# A nanobody against an archaeal YhbY family protein

An arginine stands at the start of the proline-rich tail of this archaeal YhbY family RNA-binding protein, bringing a positive charge to a site that also holds helical aspartates and a glutamate. A nanobody (VHH) of 117 residues was varied against this surface. All structures and binding effects described here were predicted by computation, and none was measured.

Target sequence: MLPVLRSRAMLLEPAVRIGKNGLTPAVIREIDALLDKRKLVKIKLLKSSMETAEKQQLITAAAKETGALLVQSAGMTFALYREAPGPRPK

Starting nanobody: QVQLQESGGGLVQPGGSLRLSCAASGSIFDPYTMGWYRQAPGKQREPVAISYSIRRTKYAEPVKGRFTISRDNAQNKVYLQMNSLKPEDTAVYYCWLFQQRTLSQSWGQGTQVTVSS

A model of the two together, with the target as the first chain:
Amino acid sequence: MLPVLRSRAMLLEPAVRIGKNGLTPAVIREIDALLDKRKLVKIKLLKSSMETAEKQQLITAAAKETGALLVQSAGMTFALYREAPGPRPK
Amino acid sequence: QVQLQESGGGLVQPGGSLRLSCAASGSIFDPYTMGWYRQAPGKQREPVAISYSIRRTKYAEPVKGRFTISRDNAQNKVYLQMNSLKPEDTAVYYCWLFQQRTLSQSWGQGTQVTVSS
């Protein structure tokens, strides 16, 4: 599953850009809506300088807050995946 | 590989309250979603409240404002506080868990909630 998702993520254009205000509630809602629609979303971080730890904390928070699987992190982009829970009990 | 155990169901009068609990154990990997479904006699199982993350929840329209879902991630537990209960809430309530890593869902055995005057 992950190798296929990573290959697909490489071909995506960023759908969400995170600026200097960081991971705001509005940004989280935008990512959430796109995950519902597309399942796989690429996000770009626009901050021109960012320490590795700060970047990783933001990416981790974005995945946690949206309940999404982190598929790929490369440079100033990362990709999240979320499958809608199916209505298949049993 | 995931076991879910519900508790807290019972018989209550209209307007009353109940608090359901669910403990999850087994092979659980982040990210995962927990929630509550219910099934009334002769009806399809339906979602009631789903906690996608600590701060992101979704409620079915009939329960908004009356039911509150909460999670204790340290103990892999989920709760459903049910206030202002109505006869229409009578159902078997099921704990449910979904894991993104495996695309798998797990169900509890169900706990009966009966709201009757």

Residues are numbered sequentially along each chain, without an antibody numbering scheme. The arginine is the target's Arg82.

In the starting model, the nanobody's Pro31 in CDR1 lay against target residues Gly67, Ala68 and Leu69. CDR2 faced the acidic helices and touched the target's Pro85, while CDR3 covered Arg82, Glu83 and Pro85 and reached Met1. Each variant was compared with the parent sequence, meaning the best design up to that point. All replacements were in the nanobody.

## Arg56Asn

Arg56 in CDR2 formed salt bridges with the target's Asp32 and Asp36, but also lay near the like charge of Arg82. With asparagine there, predicted affinity increased, and the variant became the parent sequence.

Asn56 hydrogen-bonded to Asp32, and the pose shifted. The nanobody's Lys58 took over the salt bridges to both aspartates, and its Tyr52 moved from the target's Pro85 to Arg82. The gain probably reflected this whole rearrangement, which kept the aspartates paired while removing an arginine from beside Arg82.

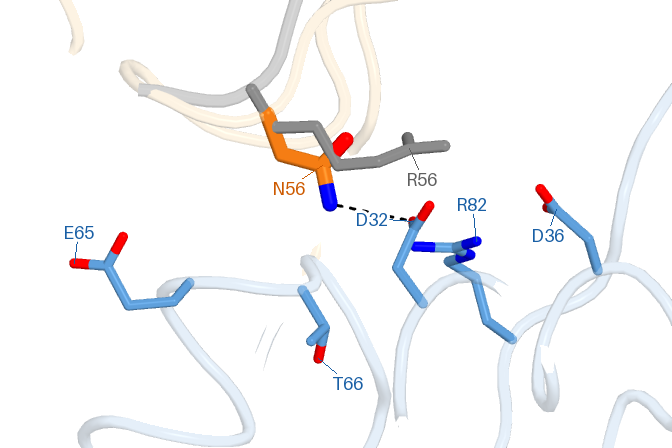
Arg56Asn is shown with the old side chain in gray, the new one in orange, and target residues Asp32, Asp36, Glu65, Thr66 and Arg82 in blue. These views use one predicted model apiece and draw its polar contacts as dashes; only those that persist from model to model count as bonds in the text.

## Arg55Ser

Arg55, also in CDR2, made a salt bridge with the target's Glu65. Its replacement by serine left computed binding about level, and the parent sequence was kept. Ser55 hydrogen-bonded to the same glutamate. Exposed salt bridges often contribute little because water competes for both charges, which may explain why this one was dispensable.

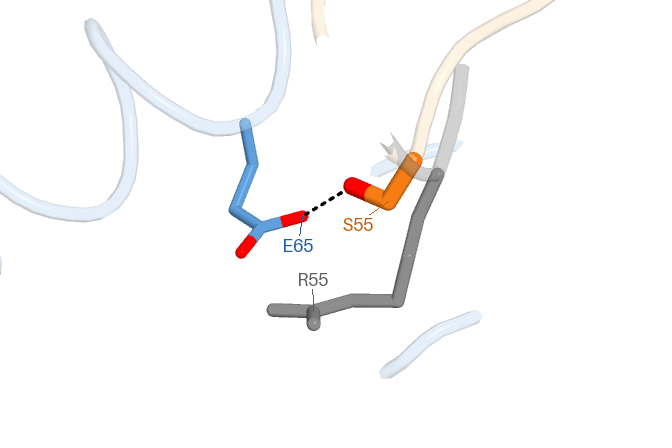
Arg55Ser is shown beside the target's Glu65.

## Gln105Asn

Gln105 in CDR3 only grazed the target's Gly86. The asparagine variant ranked about the same and was not carried forward. Its contact with Gly86 was equally faint, suggesting that the length of an amide side chain mattered little at this edge.

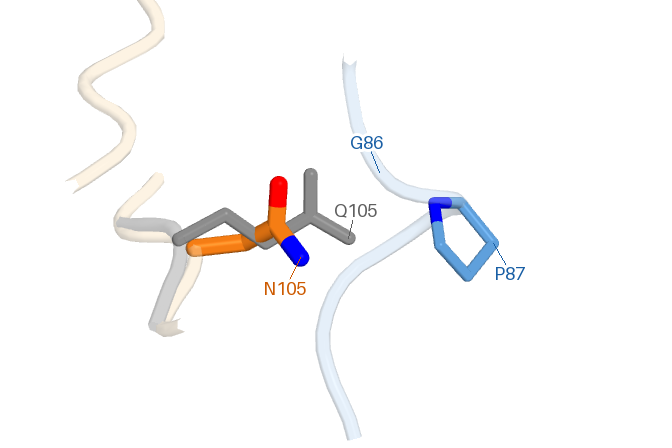
Gln105Asn is shown near target residues Gly86 and Pro87.

## Ser53Trp + Asn56Phe

In CDR2, Ser53 rested against the target's Glu65 and hydrogen-bonded to its backbone, while Asn56 bonded to Asp32. Making both aromatic put the variant behind in the prediction.

Trp53 lay on the target's Lys64 and Gly67, and Phe56 on Ile28, Arg29, Asp32 and Thr66. Elsewhere, the nanobody's Ile54 met Lys64, its Pro47 met Pro87, and its Tyr37 bonded to the Gly86 backbone. The added packing apparently did not repay the lost hydrogen bonds at positions 53 and 56, although neither replacement can be blamed separately.

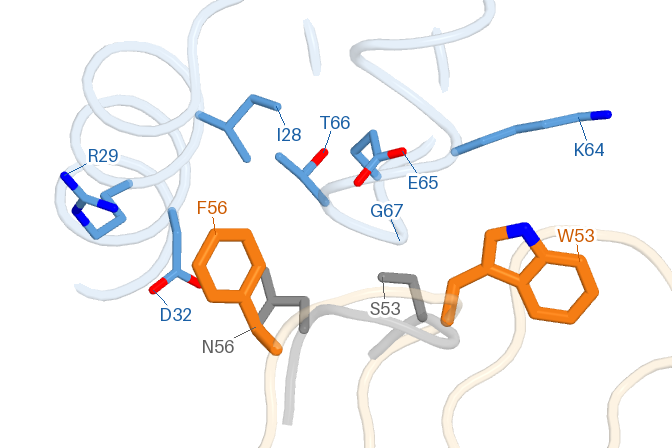
Ser53Trp + Asn56Phe is shown with target residues Ile28, Arg29, Asp32 and Lys64 through Gly67.

## Pro31Thr

Pro31 in CDR1 sat against the target's Gly67, Ala68 and Leu69. Threonine ranked far lower, and the complex could not be modelled with confidence. Proline restrains the backbone and offers a compact nonpolar ring, so threonine may have both loosened the loop and suited this hydrophobic patch less well.

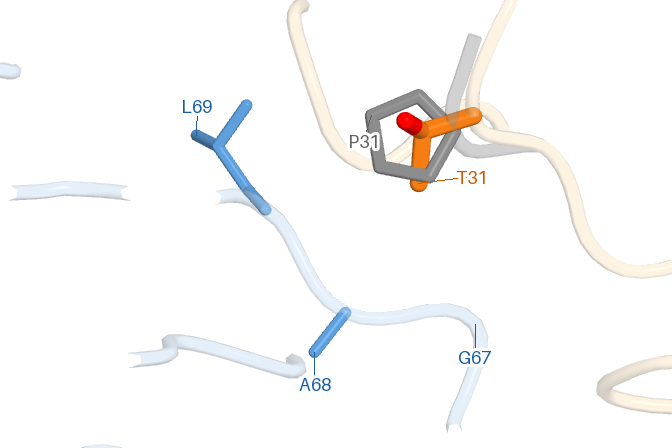
Pro31Thr is shown with target residues Gly67, Ala68 and Leu69.

## Lys58Asn

Lys58 in CDR2 paired with the target's Asp32 and Asp36, despite lying near Arg82. Computed binding went down when it became asparagine. The shorter, neutral side chain hardly reached either aspartate. The salt bridges therefore seemed to be worth more than any repulsion between the lysine and Arg82.

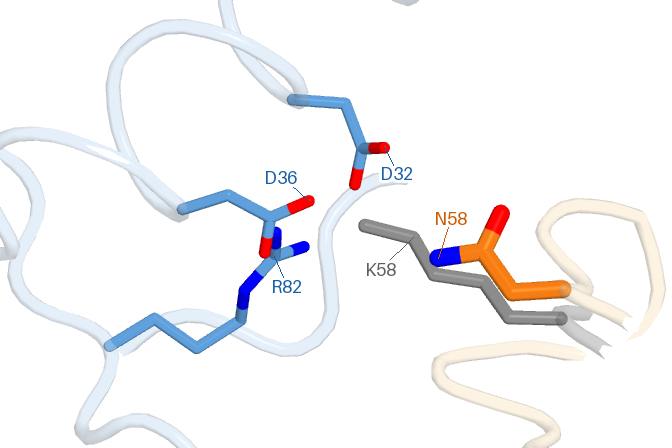
Lys58Asn is shown with target residues Asp32, Asp36 and Arg82.

## Ser53Arg

Ser53, the hydrogen-bond partner of the target's Glu65 backbone, was next replaced on its own. Arginine was expected to reduce affinity, and it yielded no reliable binding pose. As with the tryptophan variant, a large side chain may have prevented the close approach that serine allowed, even with acidic residues nearby.

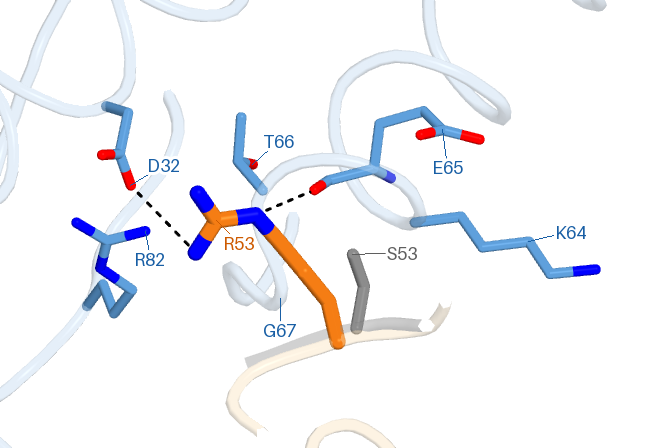
Ser53Arg is shown with target residues Asp32, Lys64 through Gly67, and Arg82.

## Asp30Ser + Leu103Gly

Asp30 in CDR1 had no persistent contact with the target, whereas Leu103 in CDR3 leaned on Met1 and Glu83. The double variant came out ahead in the prediction and became the parent sequence.

Neither new residue touched the target consistently, but the nanobody's Pro47 now met Pro87, and its Tyr52 reached Ala84. Removing a negative charge or freeing CDR3 might have helped the nanobody settle. The local contacts did not explain the gain, and it cannot be assigned to either replacement.

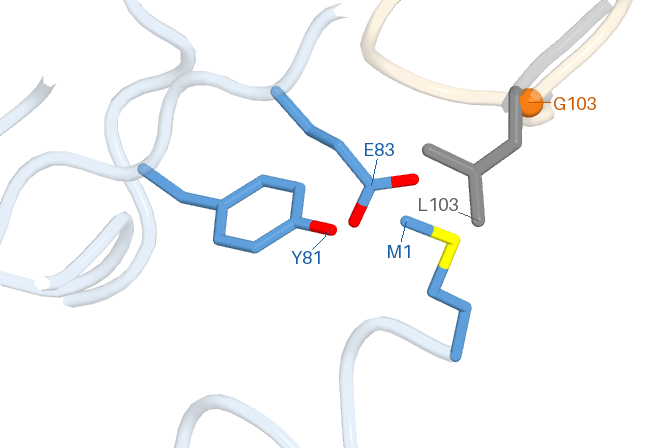
The Leu103Gly replacement is shown with target residues Met1, Tyr81 and Glu83.

## Asn56His

Asn56 still held its hydrogen bond to the target's Asp32. With histidine, predicted affinity decreased sharply. The ring rested on Asp32 and hydrogen-bonded to Arg82 instead. Together with the arginine and phenylalanine results, this suggested a preference for a compact residue that bonds to Asp32, though the contacts alone did not account for so large a loss.

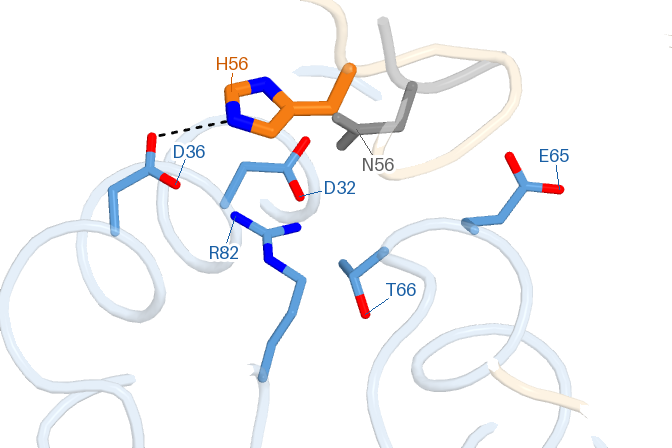
Asn56His is shown with target residues Asp32, Asp36, Glu65, Thr66 and Arg82.

## Tyr52Phe

Tyr52 in CDR2 lay against the target's Arg82 and Ala84. Phenylalanine made no clear difference to predicted affinity, so tyrosine stayed. The contacts were preserved, implying that the hydroxyl added little in this parent. Either aromatic ring can offer a broad face to an arginine side chain.

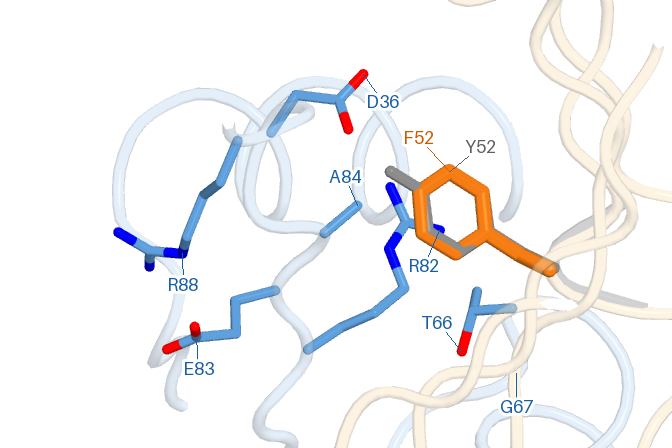
Tyr52Phe is shown amid target residues including Arg82, Glu83, Ala84 and Arg88.

## Phe98Lys

Phe98 in CDR3 covered the target's Glu83 and Pro85. The lysine variant fell far behind in the prediction.

Lys98 formed a salt bridge with Glu83 but left Pro85, which the nanobody's Ile50 now touched. Packing between its Pro47 and Pro87, and between its Gln100 and Glu83, was also lost. Aromatic rings fit well against proline, and an ion pair was probably a poor substitute for that fit.

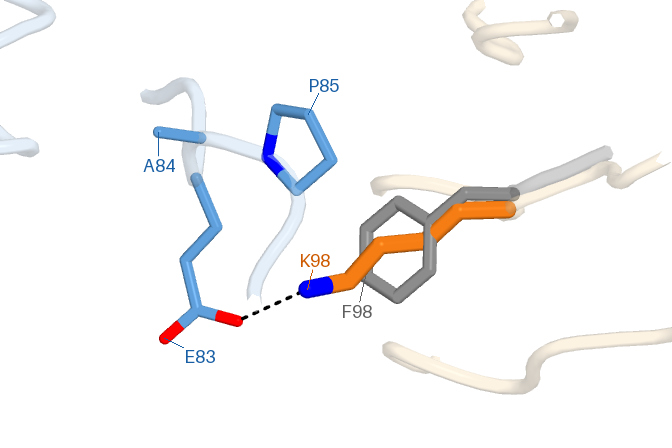
Phe98Lys is shown with target residues Glu83, Ala84 and Pro85.

## Ile50Pro

Ile50 in CDR2 nestled against Arg88 and Pro89 near the end of the target's tail. Proline sent computed binding steeply down and left the pose uncertain. This position normally lies in a nanobody β-strand, where proline, lacking a backbone NH, could have disturbed the sheet as well as the packing against the tail.

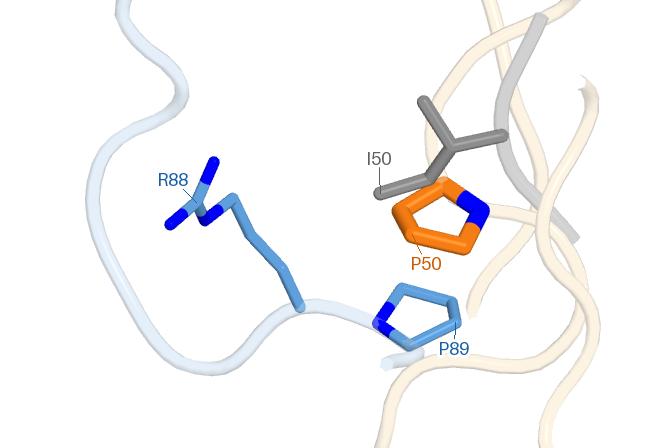
Ile50Pro is shown, laid onto the parent's pose, with target residues Arg88 and Pro89.

## Tyr52Thr

Tyr52, whose ring contacted the target's Arg82 and Ala84, was next exchanged for threonine. This variant ranked much lower, with no dependable model of the complex. Since phenylalanine had been tolerated, the likely cause was loss of the aromatic surface, which a short branched side chain cannot supply.

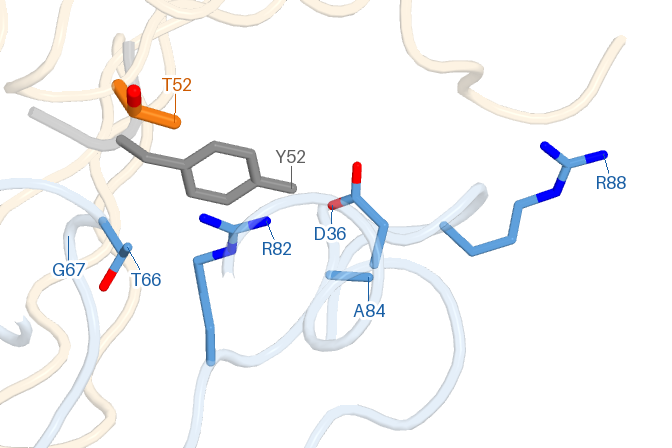
Tyr52Thr is shown amid target residues including Arg82, Ala84 and Arg88.

## Pro31Glu + Tyr52Arg

In this parent, Pro31 touched the target's Ala68 and Leu69, and Tyr52 touched Arg82 and Ala84. Introducing charges at both positions was expected to reduce affinity greatly, and no convincing pose emerged. Glutamate would have faced a nonpolar patch, and arginine another arginine. Both are plausible penalties, but this variant could not separate them.

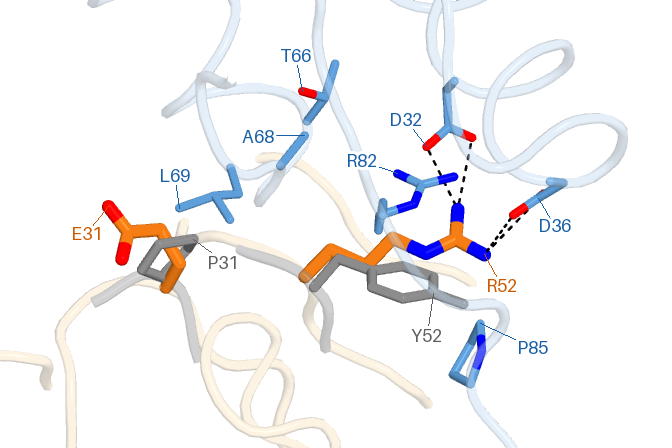
Pro31Glu + Tyr52Arg is shown amid target residues including Ala68, Leu69 and Arg82.

## Arg55Ser with Ser30 and Gly103 present

Arg55 remained paired with the target's Glu65 when serine was tried again, in the parent that now carried Asp30Ser + Leu103Gly. Predicted affinity increased, and the replacement was kept.

Ser55 only brushed Glu65, and the nanobody's Tyr52 lost its contact with Ala84, so the contacts offered no evident reason for the gain. Both serine variants suggested that the salt bridge was unnecessary, while the benefit of removing it appeared to depend on the surrounding sequence.

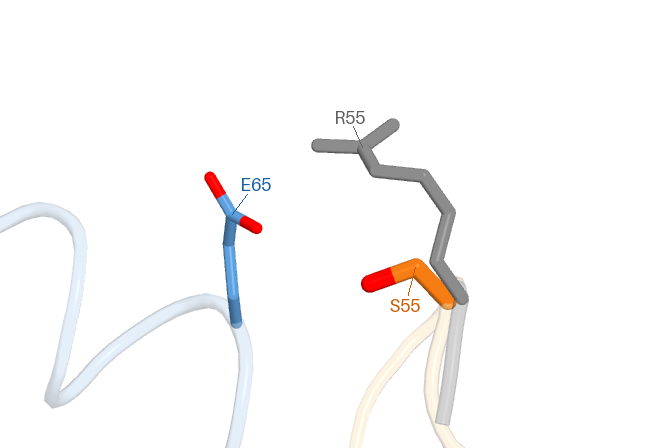
Arg55Ser in the later parent is shown beside the target's Glu65.

## Phe98Arg

Phe98 again lay over the target's Glu83 and Pro85. Computed binding went down with arginine, and the parent sequence was retained.

Arg98 packed against Glu83 and formed a salt bridge with it. The nanobody's Tyr37 picked up contact with Pro85 and a hydrogen bond to the Gly86 backbone. As with lysine, these gains apparently did not make up for removing the aromatic ring from Pro85.

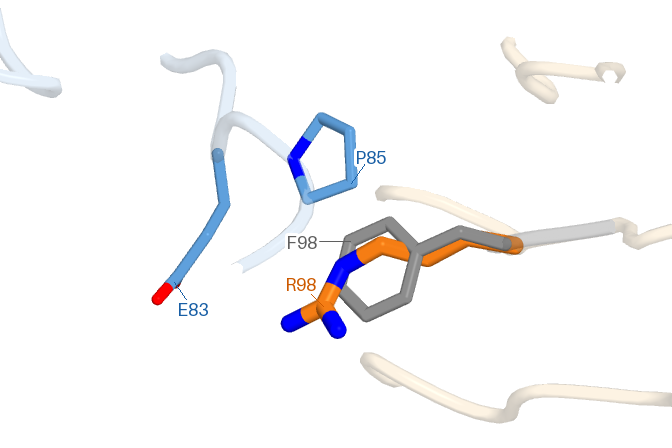
Phe98Arg is shown with target residues Glu83 and Pro85.

## The resulting design

The best design carried Asp30Ser + Arg55Ser + Arg56Asn + Leu103Gly. It ranked far higher than the starting nanobody, and its interface was modelled with confidence.

Final nanobody: QVQLQESGGGLVQPGGSLRLSCAASGSIFSPYTMGWYRQAPGKQREPVAISYSISNTKYAEPVKGRFTISRDNAQNKVYLQMNSLKPEDTAVYYCWLFQQRTGSQSWGQGTQVTVSS

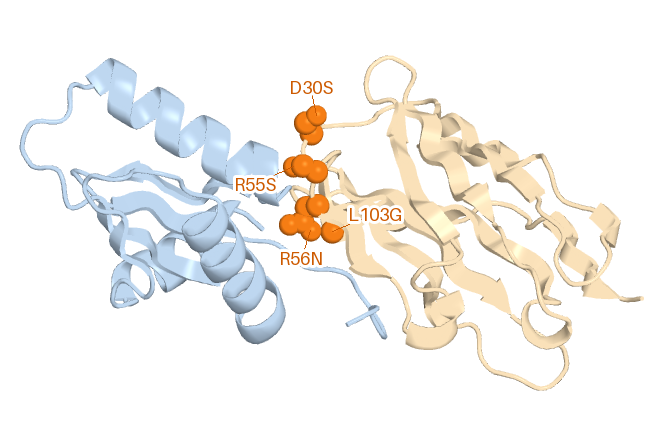
The final complex is shown with the target in pale blue, the nanobody in pale orange, and side chains that differ from the start as orange spheres.

## What the predictions favored at this site

On the target's helices, the predictions favored small polar nanobody residues at close range: Ser53 for the Glu65 backbone and Asn56 for Asp32. Positive charge was favored at Lys58, which reached Asp32 and Asp36, whereas serine did as well as or better than arginine at position 55.

Elsewhere they favored rings and nonpolar side chains: Pro31 against the target's Ala68 and Leu69, tyrosine or phenylalanine at position 52 against Arg82, Phe98 over Glu83 and Pro85, and Ile50 against Arg88 and Pro89. In the final model, the nanobody's Tyr37, Pro47, Trp96 and Gln100 also held the tail and its Arg101 touched Leu69, but these positions were never varied.

The changes to avoid, by these predictions, were bulky residues at positions 53 and 56, loss of the ring at 31, 52 or 98, a short neutral residue at 58, and proline at 50. Position 98 in particular favored covering the target's proline over gaining a salt bridge to the nearby glutamate.